The target is ribonuclease VapC19.

Target sequence: MKLIDTTIAVDHLRGEPAAAVLLAELINNGEEIAASELVRFELLAGVRESELAALEAFFSAVVWTLVTEDIARIGGRLARRYRSSHRGIDDVDYLIAATAIVVDADLLTTNVRHFPMFPDLQPPY

Starting antibody Fv, numbered sequentially along each chain: VH: QVQLVQSGAEVKKPGSSVKVSCKASGYTFTDYLISWVRQAPGQGLEWIGGIIPRNGGTNYNAKFQGRVTITVDKSTTTAYMELSSLRSEDTAVYFCARSLIYKGFSRNDVWGQGTTVTVSS VL: DIQMTQSPSSLSASVGDRVTITCKASQSIEIALAWYQQKPGKAPKFLIYAADRLGSGVPDRFSGSGSGTDFTLTISSLQPEDFATYFCQQTDERLRTFGQGTKLEIK

This is the structural model for those sequences.
Amino acid sequence: MKLIDTTIAVDHLRGEPAAAVLLAELINNGEEIAASELVRFELLAGVRESELAALEAFFSAVVWTLVTEDIARIGGRLARRYRSSHRGIDDVDYLIAATAIVVDADLLTTNVRHFPMFPDLQPPY
Amino acid sequence: QVQLVQSGAEVKKPGSSVKVSCKASGYTFTDYLISWVRQAPGQGLEWIGGIIPRNGGTNYNAKFQGRVTITVDKSTTTAYMELSSLRSEDTAVYFCARSLIYKGFSRNDVWGQGTTVTVSS
Amino acid sequence: DIQMTQSPSSLSASVGDRVTITCKASQSIEIALAWYQQKPGKAPKFLIYAADRLGSGVPDRFSGSGSGTDFTLTISSLQPEDFATYFCQQTDERLRTFGQGTKLEIK
């Protein structure tokens, strides 16, 4: 299972060729593409009316994860650990990190600096 | 099949250098970080450093900084660890191991067989 | 450096026993703790990530717990293949450190 964040989703929706290649390869290999419902929130908050139909089509291709109590607890602990030493990390990033841990997903993001809890994490492109 | 195959045992004198190779096969080499870990006789595991083959980025244990160099050759899918200024306490089994670069927490799922390095006068 | 201290250093147990091994970090690592199993003359084998999450193919008789500085590996019913040395490893920082190991011997 591959967990994408908002950065991968935005790149795809805006036609970044590397994101298109990445997602096509995952589908061809039979991999599930998952995302947190928080990513759905962020995409809807930023969508233009003209983009909404394409966005909803994208949503239909993704396995969506709920923000459970377990994820919230882990995300809160990660935030307490890192927010004083790593400014500019959003609460959503901590909850996405917690989601990757709880569902045992591979995290795909272009914004690895927002995941200091994962020091070896690399972008997929 | 996925495997990491290391070079053979070495006997070295104090003050010399050793270079251990780790040949990767059966997987996409640039998707995995390579770590080096050693184990002295009867002792625990000690992390030496790691390299990301995609960009050549390295990270070293400060204990070895200045004595260790970790490199990769992407064309042969081989990682190398060179340790210089050897001393008797460097006698150990040296392992390479891989970890997927999309998992932030280290998960060394495949290890080399180990290379015994003996440092004696 | 983050120091990892395991206890006990060794223990003897019988097949079917429940065994507990502990690991203490010198500073908080939250949940950034892994467990490895090593048999004599072999490379380590991955067991647990994030303190309590089992690796793929690891039997469910293995469990991990803890957060912050204090962590536990439990084997609920020992099998003959479980007699080995167990290491904890912190993964909170790029400088990885291992515990000194706990040798589990057959009684």

All structures here are predicted, and the changes in binding are computed from them rather than measured.

## Design 1: light-chain T91→Y

Light-chain T91, in CDR-L3, only grazes target P119. What happens with a much larger tyrosine?

Prediction: The change is expected to hurt greatly, so the starting design remains the reference. No reliable binding arrangement emerges; the ring may simply lack room.

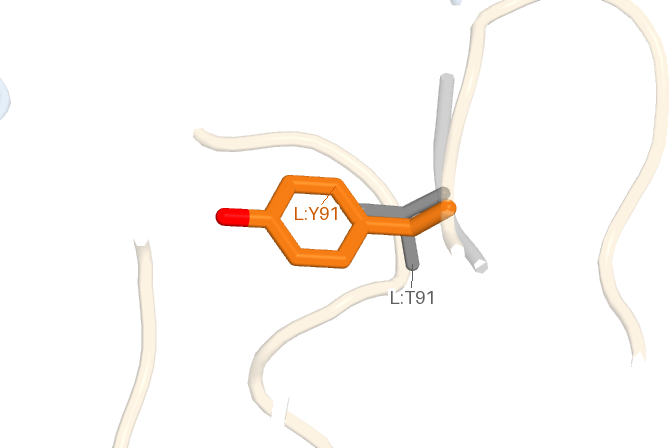
Light-chain T91→Y, old side chain gray and new orange, with no target residue (blue in other close-ups) near enough to draw. These views use one predicted model apiece and draw its polar contacts as dashes; the text goes by what most predictions agree on, which may be fewer bonds.

## Design 2: light-chain E30→D

In CDR-L1, light-chain E30 rests against target R81. Does shortening this acid by one carbon matter?

Prediction: Predicted affinity is much higher, and this becomes the reference. D30 still meets R81 and adds packing and a salt bridge with target R77, the likely source of the gain. Elsewhere, light-chain Y49 switches hydrogen-bond partners and light-chain D92 loses its bond to target Y82.

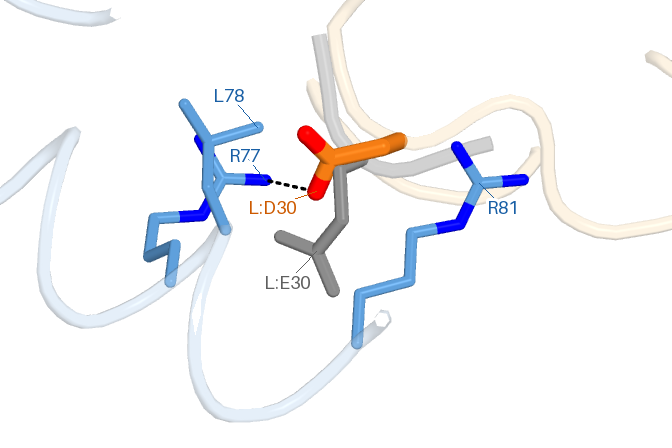
Light-chain E30→D beside target R77, L78 and R81.

## Design 3: heavy-chain F105→E + light-chain R53→M

Heavy-chain F105 in CDR-H3 lies against target I101 and F118. Light-chain R53 in CDR-L2 pairs with target D70 and contacts I101 and V102. What if the ring becomes an acid and the arginine turns neutral?

Prediction: The pair is strongly disfavored by the calculation, and the complex cannot be placed with confidence. A charge among hydrophobic residues, a lost salt bridge, or both could be responsible.

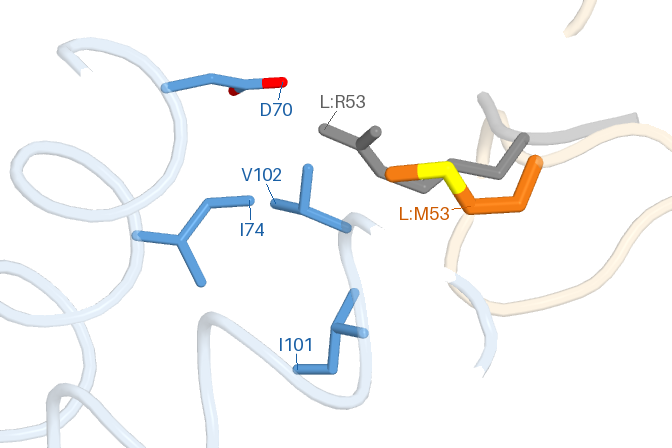
Light-chain R53→M, overlaid on the earlier pose, with target D70, I74, I101 and V102.

## Design 4: heavy-chain L100→S + light-chain L95→V

Heavy-chain L100 in CDR-H3 leans on target D106, while light-chain L95 in CDR-L3 has no consistent target contact. How do two smaller residues fare?

Prediction: Together they are computed to be favorable, and both enter the reference. S100 hydrogen-bonds to D106; V95 still lacks a steady partner. A hydroxyl plausibly suits the carboxylate better than leucine does, though neither change is tested alone.

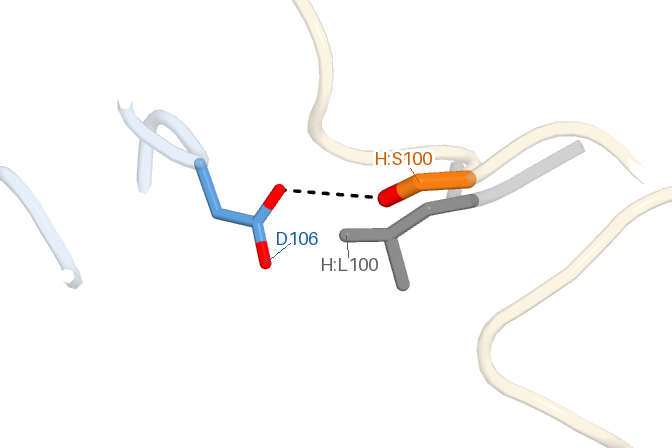
Heavy-chain L100→S next to target D106.

## Design 5: light-chain D30→E

Light-chain D30 contacts target R77 and R81, forming a salt bridge with R77. What does restoring glutamate do now?

Prediction: Predicted affinity is about the same, and D30 stays. In this background glutamate also pairs with R77, suggesting that the bridge matters more than which acid supplies it.

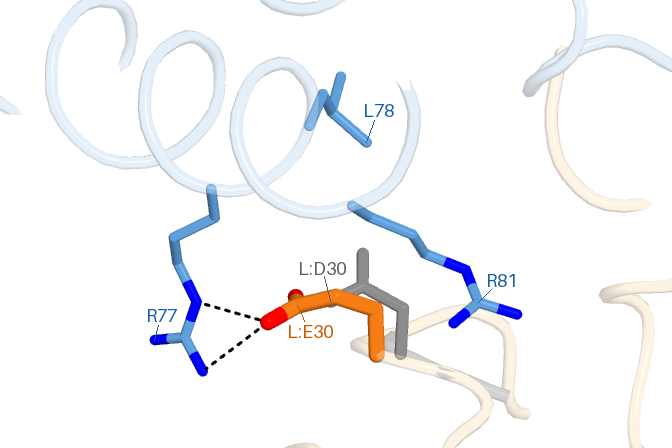
Light-chain D30→E with target R77, L78 and R81.

## Design 6: heavy-chain S100→E

Heavy-chain S100 hydrogen-bonds to target D106. How does glutamate compare?

Prediction: It is predicted to destabilize the complex severely. E100 brings a negative charge close to D106, and repulsion probably outweighs a new hydrogen bond from heavy-chain S106 to target D120.

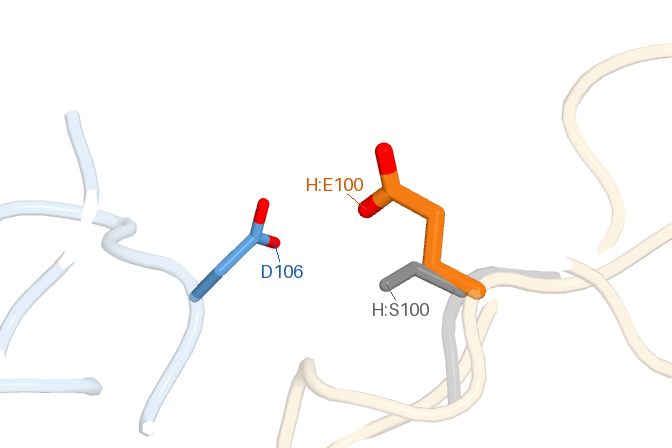
Heavy-chain S100→E beside target D106.

## Design 7: heavy-chain I101→Y + light-chain S28→T

Heavy-chain I101 in CDR-H3 packs against target Q122, and their backbones share a hydrogen bond. Light-chain S28 in CDR-L1 bonds through its backbone to target R81. What comes of enlarging both?

Prediction: The combination is expected to hurt and is not kept. Y101 touches target D120 and Q122 without the backbone bond, and T28 merely brushes R81. Either missing hydrogen bond might contribute.

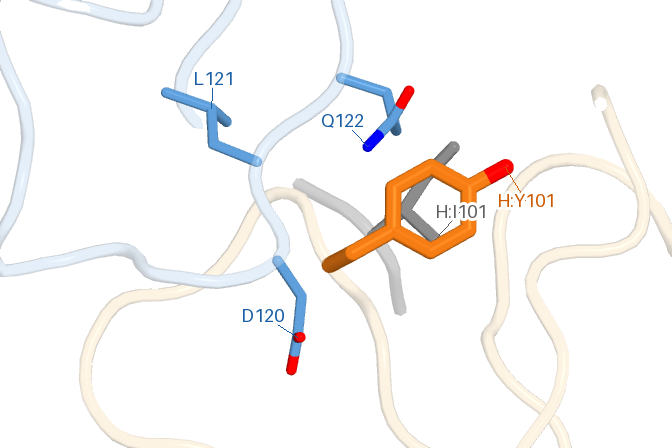
Heavy-chain I101→Y with target D120, L121 and Q122.

## Design 8: light-chain D30→K

Light-chain D30 sits against target R81 and pairs with R77. What follows from reversing its charge?

Prediction: Predicted affinity is far lower. K30 contacts target R81 and Y82, but R77 loses both the salt bridge and its hydrogen bond with light-chain S67. This arginine-bearing helix appears to prefer an acidic partner.

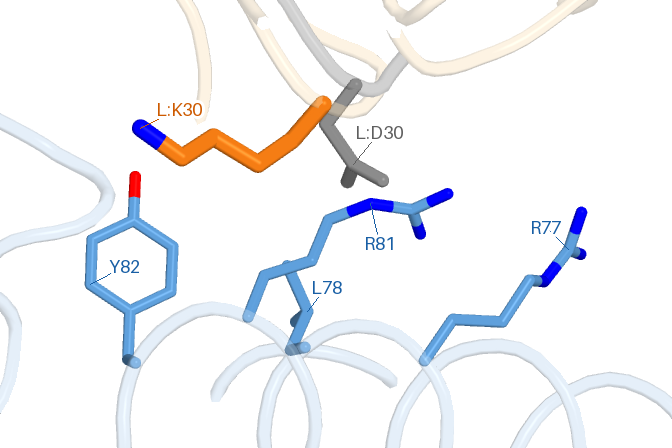
Light-chain D30→K near target R77, L78, R81 and Y82.

## Design 9: heavy-chain R107→F

Heavy-chain R107 in CDR-H3 forms a salt bridge with target D104. How does an aromatic ring serve here?

Prediction: The change is computed to be highly unfavorable. The modelled complex is too uncertain to give new contacts, but phenylalanine cannot pair with an acid, which is a likely cause.

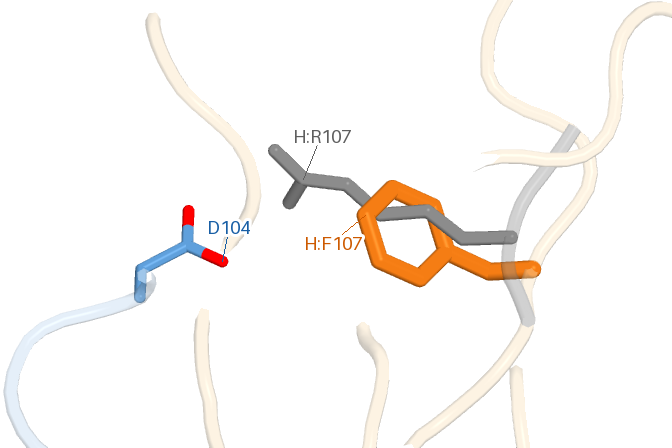
Heavy-chain R107→F, overlaid on the earlier pose, with target D104.

## Design 10: heavy-chain I52→Y

In CDR-H2, heavy-chain I52 rests on target Q122. What does tyrosine do in its place?

Prediction: Tyrosine is predicted to stabilize the complex and joins the reference. Y52 packs against target D120 and hydrogen-bonds to it, and heavy-chain I101 now touches D120 too. These gains seem to outweigh losing the I101 backbone bond to target Q122 and the contact between heavy-chain F105 and target F118.

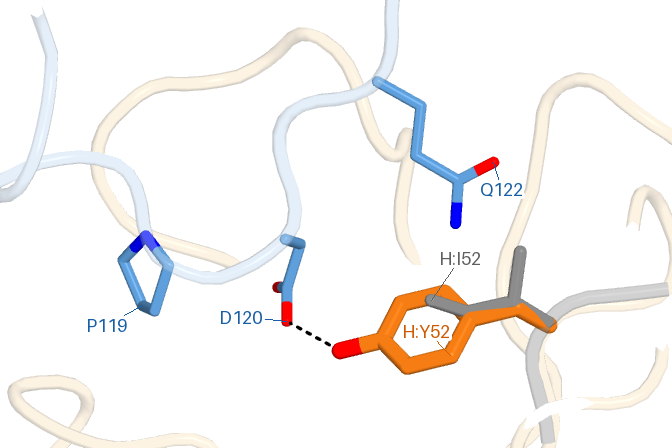
Heavy-chain I52→Y with target P119, D120 and Q122.

## Design 11: heavy-chain G104→L

Heavy-chain G104 in CDR-H3 makes only glancing contact with target M117, F118 and P119. What if it gains a hydrophobic side chain?

Prediction: Leucine is disfavored by the calculation. It packs against target L78, I101, M117 and F118, so the contacts do not explain the loss. The loop may depend on glycine's small size or backbone freedom.

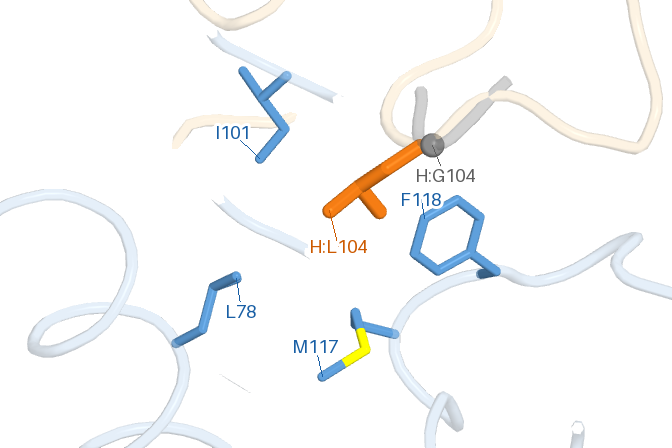
Heavy-chain G104→L among target L78, I101, M117 and F118.

## Design 12: heavy-chain S100→G + Y102→G

Heavy-chain S100 bonds to target D106. Its CDR-H3 neighbor Y102 lies across target D106, L108 and P124, with a backbone hydrogen bond to L107. What happens without either side chain?

Prediction: Predicted affinity is lower, so both residues stay. G102 keeps the backbone bond but loses the packing, and G100 hardly reaches D106. Other contacts also shift, including a new salt bridge between heavy-chain D31 and target K2. The lost side-chain contacts probably matter, though their shares cannot be separated.

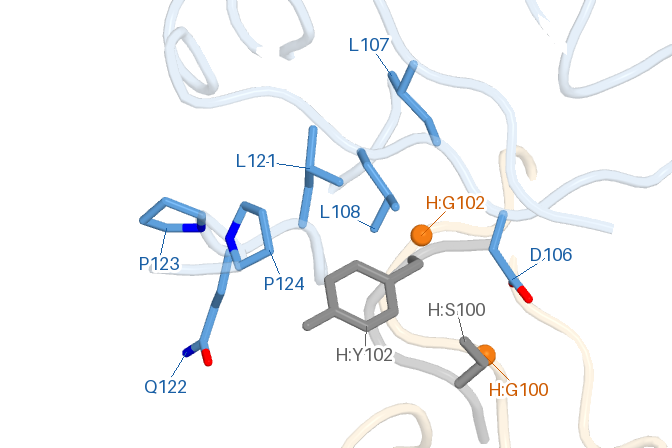
Heavy-chain S100→G + Y102→G with target D106 to L108 and L121 to P124.

## Design 13: light-chain S28→D

In the current reference, light-chain S28 only skims target R81. Does an acid here make a difference?

Prediction: The change is computed to be neutral, and serine stays. D28 hydrogen-bonds to R81 through its backbone but forms no salt bridge, so the charge apparently adds little.

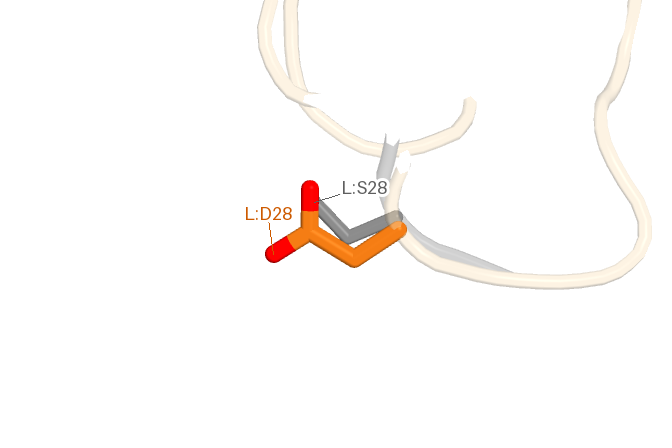
Light-chain S28→D, with no target residue close enough to draw.

## Design 14: heavy-chain G104→Q

Heavy-chain G104 sits at the fringe of target M117, F118 and P119. How does a flexible, polar side chain fare?

Prediction: Glutamine is expected to hurt. It contacts target I101, M117 and F118, yet as with leucine, added packing brings no benefit. Losing glycine may be the shared cost.

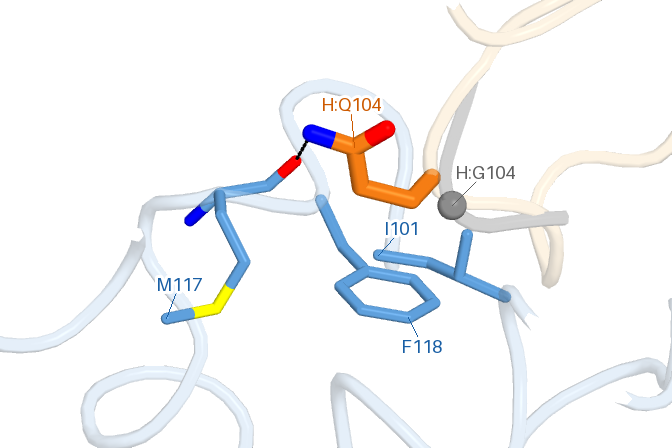
Heavy-chain G104→Q with target I101, M117 and F118.

## Design 15: heavy-chain G104→D

What about a short acid in place of the same glycine, which lightly touches target M117 to P119?

Prediction: Aspartate is predicted to destabilize the complex greatly, and no dependable pose results. A charge beside a hydrophobic patch may compound the cost of replacing glycine.

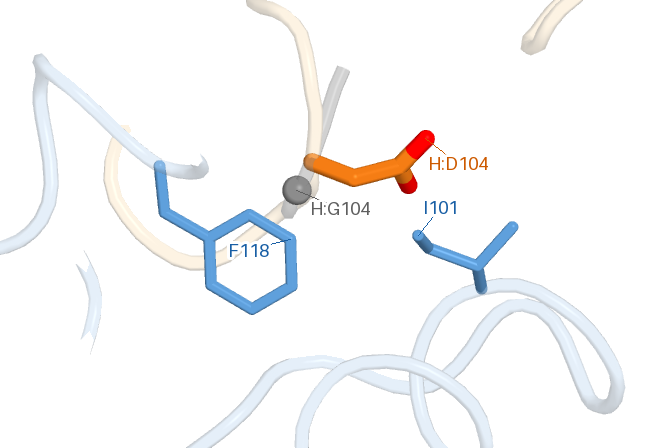
Heavy-chain G104→D near target I101 and F118.

## Design 16: light-chain I29→L

Light-chain I29 in CDR-L1 has marginal contact with target R81. Does moving its side-chain branch matter?

Prediction: Predicted affinity is essentially unchanged, and the reference stands. L29 is just as peripheral, which may explain the tolerance, although heavy-chain I101 loses contact with target D120.

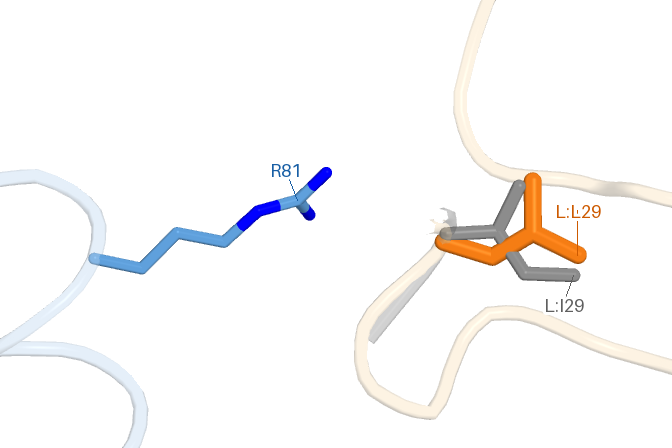
Light-chain I29→L beside target R81.

## What the target wants from a binder

The best overall is design 10, carrying heavy-chain I52→Y + L100→S and light-chain E30→D + L95→V. Its predicted affinity is much higher than that of the start, and its interface is modelled with confidence.

Final sequence: VH: QVQLVQSGAEVKKPGSSVKVSCKASGYTFTDYLISWVRQAPGQGLEWIGGIYPRNGGTNYNAKFQGRVTITVDKSTTTAYMELSSLRSEDTAVYFCARSSIYKGFSRNDVWGQGTTVTVSS VL: DIQMTQSPSSLSASVGDRVTITCKASQSIDIALAWYQQKPGKAPKFLIYAADRLGSGVPDRFSGSGSGTDFTLTISSLQPEDFATYFCQQTDERVRTFGQGTKLEIK

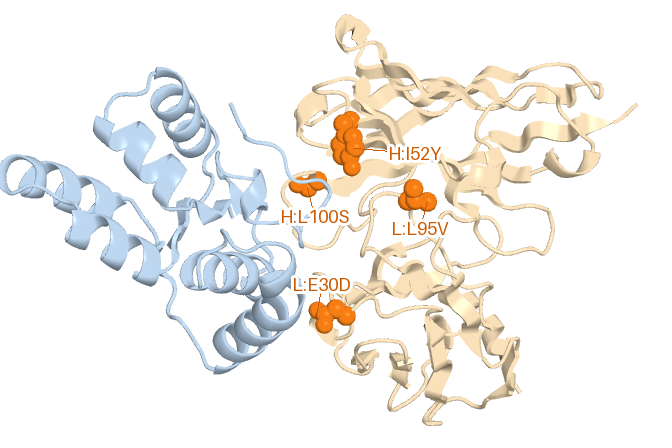
The final complex, target pale blue and binder pale orange, with side chains that differ from the start as orange spheres.

The predictions favor matching charge patch by patch. Target R77 and R81 suit acids: aspartate or glutamate at light-chain 30, provided it reaches R77, alongside light-chain D92. The target's acids take basic partners, with heavy-chain R107 at D104, heavy-chain K103 at D104 and D106, light-chain R53 at D70 and light-chain R96 at D120. Of these basic residues, only R107 is tested alone.

They also favor hydroxyl groups facing aspartates: heavy-chain Y52 at target D120 and, less certainly, heavy-chain S100 at target D106. Heavy-chain I101, Y102 and F105 supply nonpolar and aromatic packing, and the first two add backbone hydrogen bonds, though all three are varied only in paired changes. At heavy-chain 104, glycine is preferred to every replacement tried.

The calculations argue against like charges at light-chain 30 or heavy-chain 100, an acid beside the hydrophobic patch around target I101 and F118, and a bulky ring at light-chain 91 or heavy-chain 107.